This chapter section concerns a response regulatory domain-containing protein from Actinomycetes and a 71-residue minibinder modelled against it.

Target sequence: MRADRPGWHAWWVTVRCLLVDDNLHFLTAARVLLEREGVAVVGTATAAADALHQAADLRPDVTLVDIGLGDESGFDLARQLAAGSDPAPVIMISTHAQDDYATLLATSPALGFISKITLSARAIHDVLAGGGPAAPPVSEPRGR

Starting binder sequence: NDIDDEVERIILKALIFFAEFQHKARKAGASDEVIDAVKEAVESFISSLAERFEFDPSEETERLEEELFSQ

Co-folded model of the target and the binder:
Amino acid sequence: MRADRPGWHAWWVTVRCLLVDDNLHFLTAARVLLEREGVAVVGTATAAADALHQAADLRPDVTLVDIGLGDESGFDLARQLAAGSDPAPVIMISTHAQDDYATLLATSPALGFISKITLSARAIHDVLAGGGPAAPPVSEPRGR
Amino acid sequence: NDIDDEVERIILKALIFFAEFQHKARKAGASDEVIDAVKEAVESFISSLAERFEFDPSEETERLEEELFSQ
Repeated sequence: MRADRPGWHAWWVTVRCLLVDDNLHFLTAARVLLEREGVAVVGTATAAADALHQAADLRPDVTLVDIGLGDESGFDLARQLAAGSDPAPVIMISTHAQDDYATLLATSPALGFISKITLSARAIHDVLAGGGPAAPPVSEPRGR
Repeated sequence: NDIDDEVERIILKALIFFAEFQHKARKAGASDEVIDAVKEAVESFISSLAERFEFDPSEETERLEEELFSQ
């Protein structure tokens, strides 16, 4: 293994992720992609009730929630997850652009948004790093 | 190697695109003819890419391709 990273990147904890989406093929493909990039996908769920159960049971570091979750709202699930005991961050995902959901995202407890098309371990880490102390701080804190 | 990793990442993103397209198109009532046309284009792109770079995908990626493209 070539060591080409600066020392301050020498360690970081594998992020444990729960994926929530009603599209089973997306869940499978996203799991393969994210695990190749060093994210542990500890569970997948196709409905809000199962996602709430798995979040409590598995205690992921982050939960990715599709905005359009079948007949259910991903934003409603985000609120339910955030209302739990010791909640992990929620990141909303969608094939649509973030600007399409700007008002809903601004009023949501979700930490951020990632397009399904640009989904990656780096995108997850970037949202987590901007949202708080779950990862080592970089330098300047941002407004809330 | 870095090239093989990049090619497989591109293939996985193409599979994500098609999985999402198919899911949304079916919900919107698109015909099988439209869905099959997009499937063929994506499948052809992936095959061309794999051949050009002499790329052998991982077992998980091969399984996903088969699941999506073989009906």

All structures and binding outcomes described here were computed from modelled complexes of the two proteins; none was measured.

The first design, made on the starting sequence as the baseline, carried E60V and E67S, and its predicted binding deteriorated sharply. Both positions lay on the binder's helix 3, where E60 had rested against the target's V32 and E67 against the target's H25. With the swaps in place, the modelling no longer settled on a trustworthy placement, so the new contacts could not be read. Serine is much shorter than glutamate and probably offered H25 less to lean on, but the two swaps were not separated. The starting sequence remained the baseline.

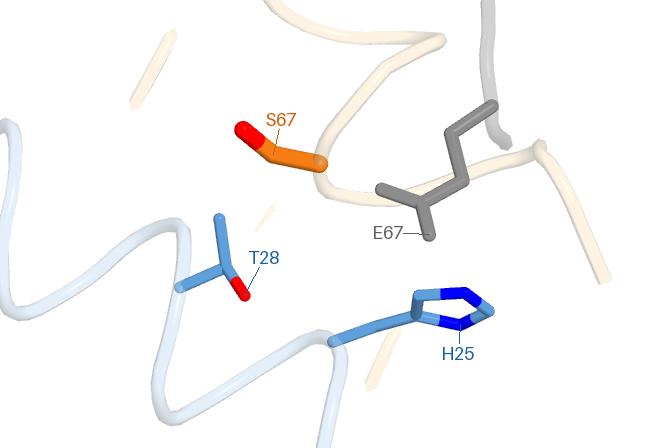
Close-up of E67S laid onto the earlier design's pose, with the old side chain in gray, the new one in orange and the target's H25 and T28 in blue. Here and below, any dashes link polar atoms that lie close in one sampled model; some don't hold up in repeat predictions, and the text doesn't count them.

The second design combined R9E, K24M, L64F and E67Q, and it was predicted to bind far less strongly than the baseline. On helix 1, R9 had only grazed the target's L33 and E37, while K24 had hydrogen-bonded to T95. On helix 3, L64 had packed against T28 and A29, and E67 against H25. No reliable pose was obtained for the variant. One likely contributor was K24M, since methionine's side chain cannot replace lysine's hydrogen bond, though any of the four swaps could have mattered. The baseline was unchanged.

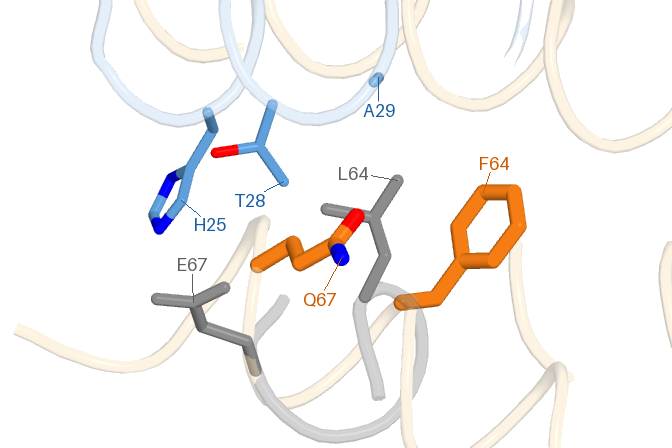
Close-up of E67Q and L64F laid onto the earlier design's pose, near the target's H25, T28 and A29.

The third design introduced I16F and L64S. With these swaps, the complex was predicted to be far less stable than the baseline. I16, on helix 1, had filled a greasy spot against the target's F26 and A29, and L64 had covered T28 and A29 from helix 3. The model gave no dependable view of either replacement. Serine is small and polar, so L64S probably gave up apolar contact, while the larger ring of I16F may or may not have fitted. The baseline stood.

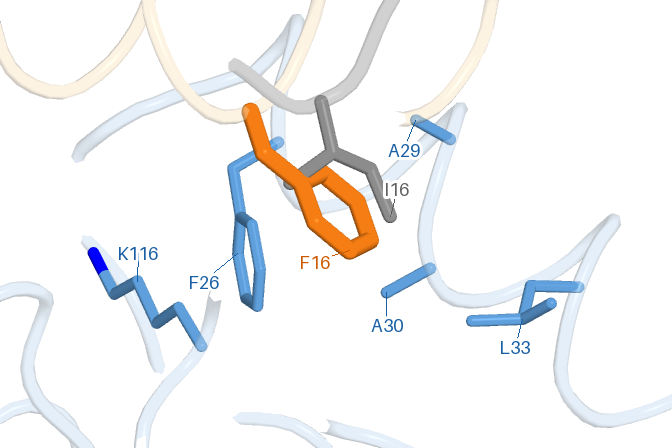
Close-up of I16F, with the target's F26, A29, A30, L33 and K116.

The fourth design carried A19L, E20N, H23N and L68T, and its predicted binding was far worse than the baseline's. Three of these positions lay close together on helix 1. A19 had packed on the target's H25 while its backbone hydrogen-bonded to N23. E20 had formed a salt bridge with K116, hydrogen-bonded to N23 and packed on F26 and T95, despite sitting near the like-charged D21. H23 had hydrogen-bonded to D22 and packed on D22 and N23, and L68, on helix 3, had touched H25. The variant's pose was too uncertain to interpret. Asparagine carries no charge, so E20N probably cost the salt bridge to K116, but the swaps were made together. None was kept.

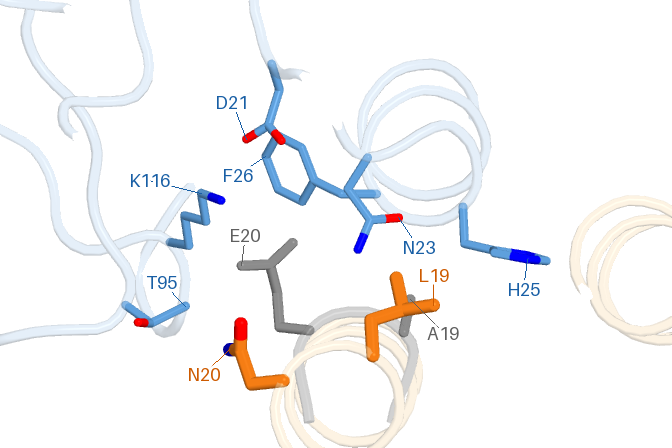
Close-up of E20N and A19L, with the target's D21, N23, H25, F26, T95 and K116.

The fifth design brought in D5R, E8D, L12M and E60K, and it was expected to bind much more weakly than the baseline. Near the start of helix 1, D5 and E8 had both formed salt bridges with the target's R36, and E8 had also packed on it. L12 had packed on V32 and L33, and E60 on V32. No convincing placement came out of the modelling. D5R put a positive side chain where a negative one had faced R36, so repulsion was a plausible part of the loss, although the other three swaps may have shared in it. The baseline did not move.

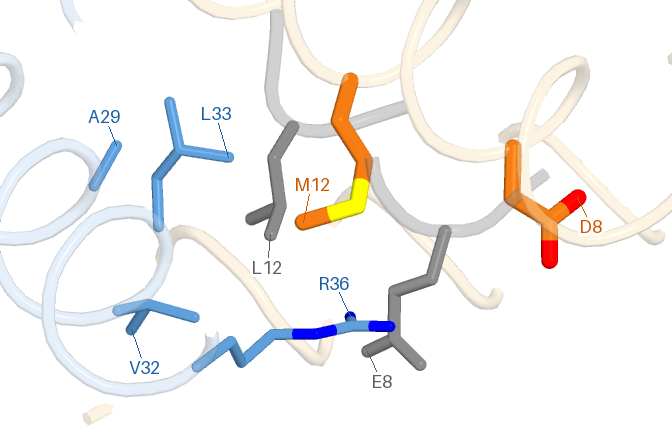
Close-up of L12M and E8D, with the target's A29, V32, L33 and R36.

The sixth design paired K13Y with L64Y. Given both swaps, the complex was expected to be less stable than the baseline, by a plain margin. K13, on helix 1, had hydrogen-bonded through its side chain to the backbone of the target's L119. Y13 kept that bond and added packing on I117 and T118. Y64 still packed on T28 and A29, reached H25 as well, and hydrogen-bonded to H25's backbone. By contacts alone the variant looked richer, so they do not explain the decline. The baseline was retained.

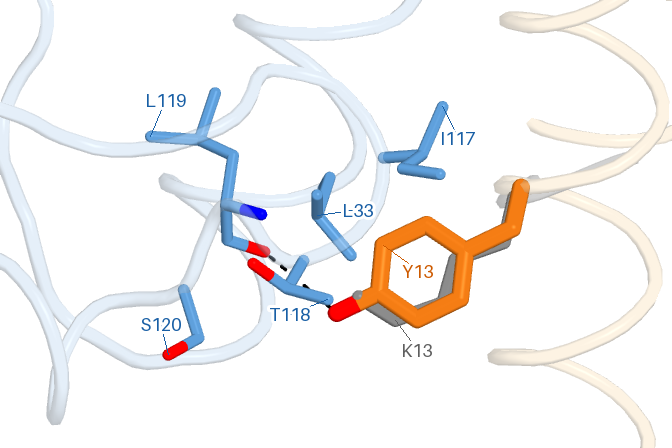
Close-up of K13Y, with the target's L33, I117, T118, L119 and S120.

The seventh design contained A19N, L64Y, E67Y and L68Q, and its predicted binding fell far below the baseline's. A19, E67 and L68 had all packed on the target's H25, with A19's backbone also bonded to N23, while L64 had covered T28 and A29. The variant's placement could not be trusted. L64Y had been modelled with clear contacts in the preceding design, so the swaps around H25 probably contributed to the larger drop seen here. Which of them did so was not resolved, and the baseline stayed in place.

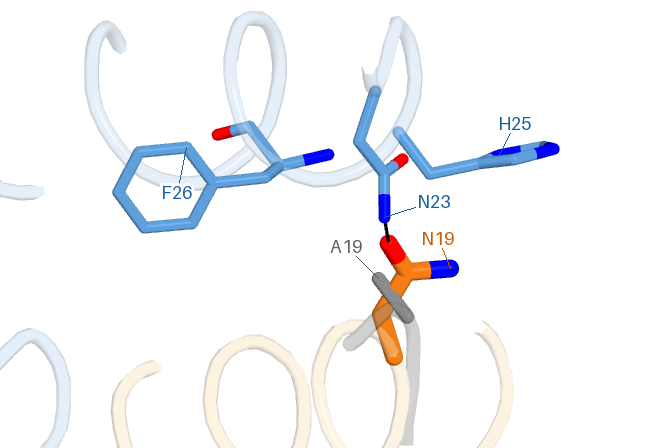
Close-up of A19N, with the target's N23, H25 and F26.

The eighth design made only two neighbouring swaps, A19S and E20N, and it was predicted to bind far less strongly than the baseline. A19's contacts with the target's H25 and N23 were at stake, as were E20's salt bridge with K116, its hydrogen bond to N23 and its packing on F26 and T95. Again no reliable pose emerged. Alanine to serine is a small change, whereas E20N removed a charge that had been paired with K116, so the latter was the likelier cause, though not a proven one. Neither swap was carried forward.

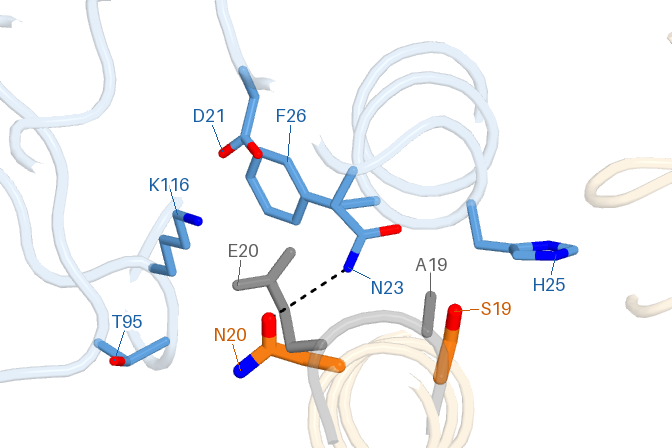
Close-up of E20N and A19S, with the target's D21, N23, H25, F26, T95 and K116.

The ninth design joined R9E, L12F, E20V and E67V. With them, the complex was computed to be far less stable than the baseline. R9 had made only slight contact with the target's L33 and E37, L12 had packed on V32 and L33, E20 had been bound to K116 and N23, and E67 had packed on H25. The modelling left the variant's interface unresolved. Valine can neither pair with K116 nor hydrogen-bond through its side chain, so E20V was a probable source of harm among several candidates. The baseline persisted.

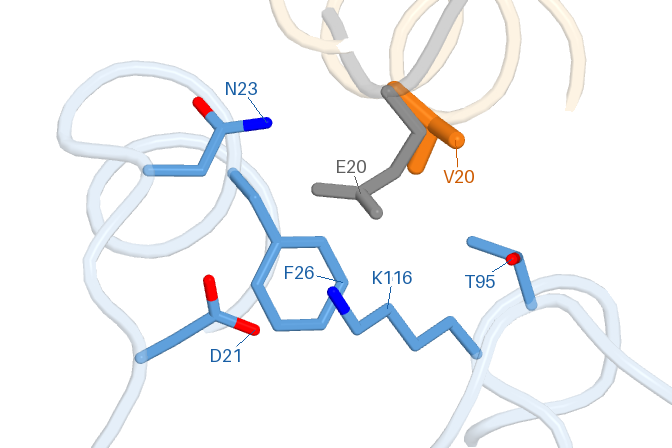
Close-up of E20V, with the target's D21, N23, F26, T95 and K116.

The tenth design took L12I, K13H, L64H and L68M, and its predicted binding was much poorer than the baseline's. L12 had packed on the target's V32 and L33, K13 had bonded to the backbone of L119, L64 had packed on T28 and A29, and L68 on H25. The variant's pose could not be placed with confidence. L64H probably suited its site badly, since histidine is more polar than leucine and the site had been held by apolar packing. The group gave no verdict on any single swap. The baseline was left as it was.

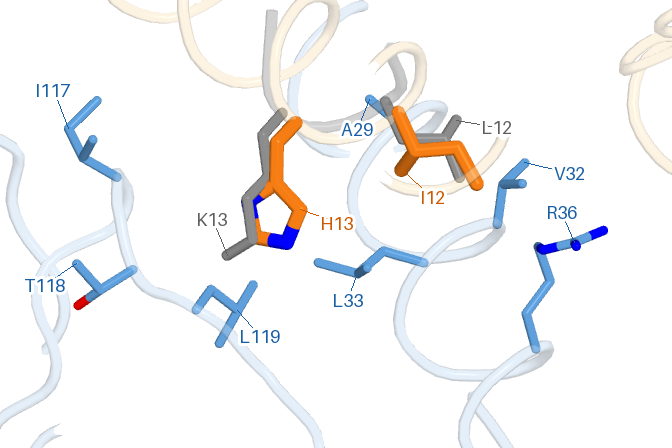
Close-up of L12I and K13H, with the target's A29, V32, L33, R36, I117, T118 and L119.

The eleventh design held K24Q and E60M, and it was predicted to bind less strongly than the baseline. K24 had hydrogen-bonded to the target's T95, and Q24 had no steady contact with the target at all. M60 still packed on V32, as E60 had. The lost bond to T95 may have accounted for the decline, glutamine being shorter than lysine, but E60M was not ruled out. The baseline was not replaced.

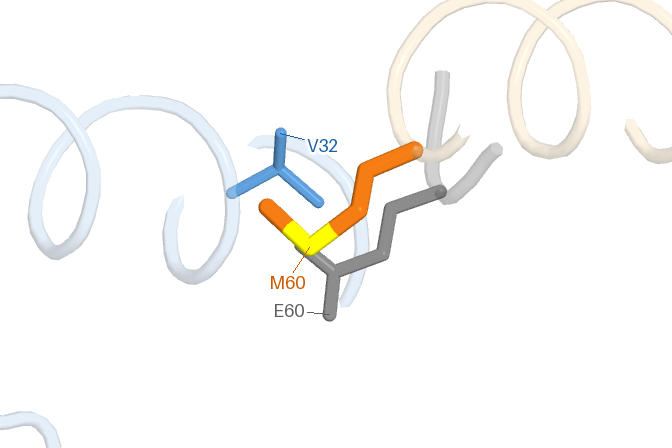
Close-up of E60M, with the target's V32.

The twelfth design assembled R9E, I16V, E20S and L64F. Carrying these swaps, the complex was predicted to be far less stable than the baseline. I16 had packed on the target's F26 and A29, E20 had held K116 and N23, L64 had covered T28 and A29, and R9 had lain loosely near L33 and E37. The new interface could not be read with confidence. E20S replaced a charged side chain with a short neutral one, which probably weakened the hold on K116, but the blame could not be divided. The baseline remained.

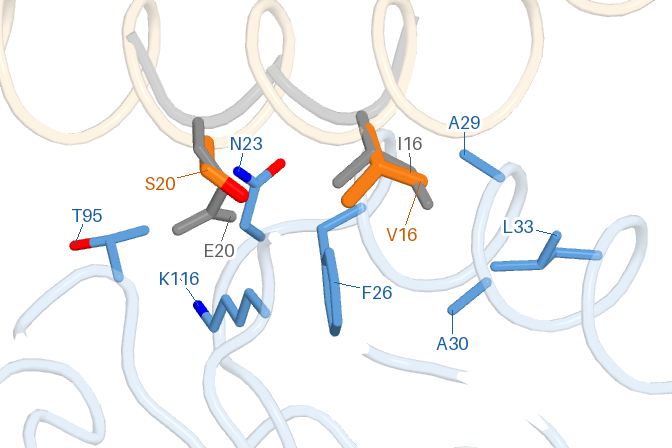
Close-up of E20S and I16V, with the target's N23, F26, A29, A30, L33, T95 and K116.

The thirteenth design carried K13R and L64I, and its predicted binding improved on the baseline. R13 kept the side-chain hydrogen bond to the backbone of the target's L119, packed on L33 and formed a salt bridge with E37. I64 held T28 and A29 and also reached V32. Nearby, R9 now packed on L33 and E37, and I16 on A30. The new charge pairing with E37 probably helped, as did the wider apolar contact at 64, but the two swaps were not tested apart. Both were carried forward into a new baseline.

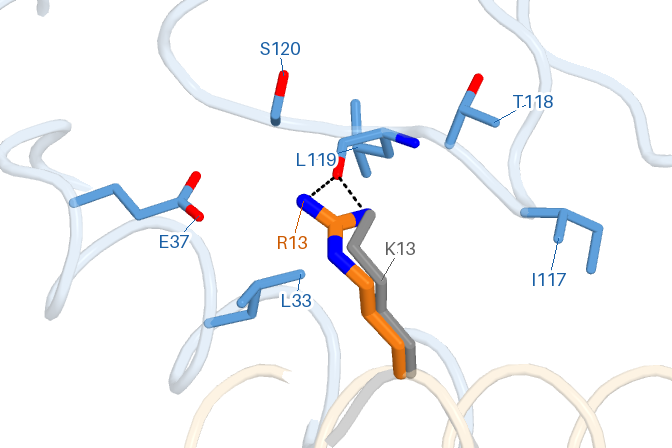
Close-up of K13R, with the target's L33, E37, I117, T118, L119 and S120.

The fourteenth design added R13H, F18Y, D36N and Q71A to that baseline, and it was predicted to bind more strongly. H13 gave up the salt bridge with the target's E37, yet it packed on L33, T118 and L119 and hydrogen-bonded to the backbones of I117 and L119. Y18 and N36, like the residues they replaced, had no steady target contact, and position 71 still only brushed H25. D5 gained a backbone hydrogen bond to R36, while the recent packing by R9 and I16 was lost. H13's closer engagement with the 117–119 loop was the likeliest reason for the gain, though the other swaps could have helped indirectly. All four were kept, giving a new baseline.

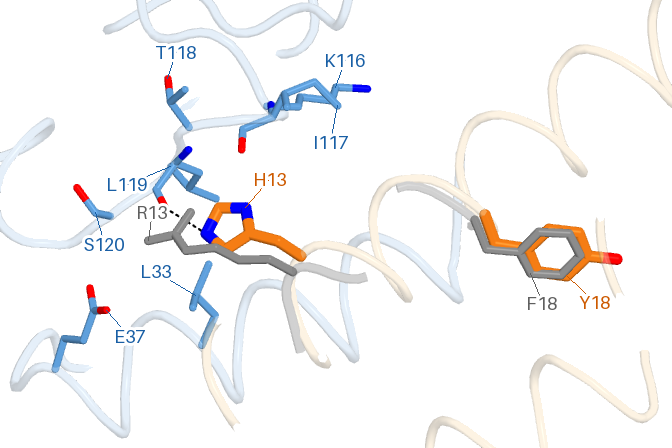
Close-up of R13H and F18Y, with the target's L33, E37, K116, I117, T118, L119 and S120.

The fifteenth design tried R9E and S70A. Under these swaps, the complex was expected to be about as stable as the baseline. R9 had by now formed a salt bridge with the target's E37, and E9 instead set two negative charges near each other. Position 70, on helix 3, had no steady contact before or after. The contacts suggested a penalty that the prediction did not show; perhaps the R9–E37 pair contributed little. The swaps were not adopted.

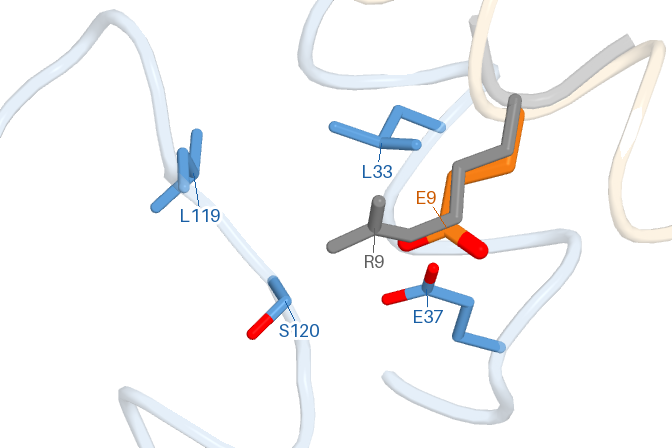
Close-up of R9E, with the target's L33, E37, L119 and S120.

The sixteenth design included L12A, A19V, E20D and L68E, and its predicted binding was far worse than the baseline's. This time the interface could be read. A12 kept L33 but lost V32. V19 preserved A19's contacts and added F26. D20 kept the salt bridge with K116 and bonded to T95, but lost N23 and F26. E68 still packed on H25 and hydrogen-bonded to it. D5's backbone bond to R36 disappeared, and H13 exchanged L33 for I117. The shorter side chains at 12 and 20 probably cost the most, because their contacts shrank, but the swaps were not isolated. The baseline was kept.

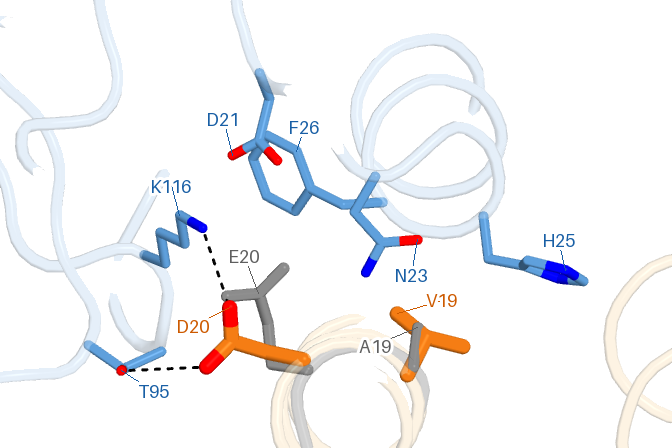
Close-up of E20D and A19V, with the target's D21, N23, H25, F26, T95 and K116.

The seventeenth design tested D2P, E6A, H13N and K24H, and it was predicted to bind about as strongly as the baseline. Positions 2 and 6 had no steady target contact in either version. N13 only grazed the target's L33, losing H13's packing and its bonds to the 117–119 loop, and H24 merely brushed T95 where K24 had hydrogen-bonded. D5's backbone bond to R36 was also lost. So many lost contacts would suggest weaker binding, and nothing in the modelled interface explains why none was predicted. The baseline was unchanged.

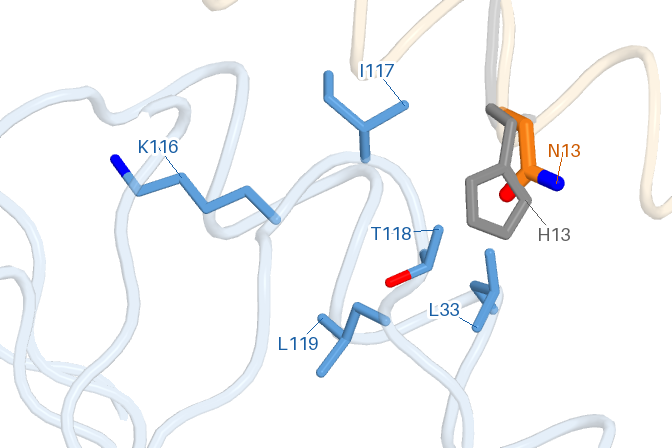
Close-up of H13N, with the target's L33, K116, I117, T118 and L119.

The best design overall was therefore the fourteenth, which differed from the starting sequence by K13H, F18Y, D36N, L64I and Q71A and was predicted to bind far better than it.

Best binder sequence: NDIDDEVERIILHALIFYAEFQHKARKAGASDEVINAVKEAVESFISSLAERFEFDPSEETERIEEELFSA

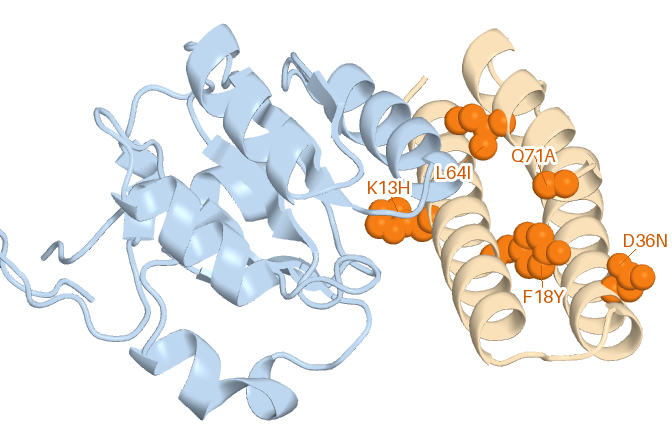
The whole final complex, with the target in pale blue, the binder in pale orange and the side chains that differ from the start as orange spheres.

Taken together, the predictions favored a binder that laid helix 1 along the target, with helix 3 supporting it. Apolar side chains suited positions 12, 16 and 64. L12 covered the target's V32 and L33, and I16 covered F26 and A29; every replacement tried at either position came with a large predicted loss, though always in company. At 64, isoleucine featured in an improvement, whereas serine, histidine, phenylalanine and tyrosine appeared only in designs predicted to be weaker.

Position 20 favored glutamate, which paired with K116 and also reached N23, F26 and T95. Neutral replacements and the shorter aspartate all sat in designs with much weaker predicted binding. Around the target's H25, the predictions favored keeping A19, E67 and L68 as they were, again with the doubt that no swap there was tested alone. Acidic residues at 5 and 8 suited the target's R36, and a positive charge at 5 looked unwise.

Position 13 was more tolerant. Arginine and histidine both appeared in improved designs, and asparagine in one that held level, yet histidine had also appeared in a poor combination, a reminder that a swap's value may depend on its companions. Positions 9 and 24 also seemed forgiving in some settings: R9E and K24H each belonged to designs predicted to hold steady. What the predictions most advised against was removing the charge at 20, trimming the apolar side chain at 12, and placing a polar or bulky aromatic one at 64.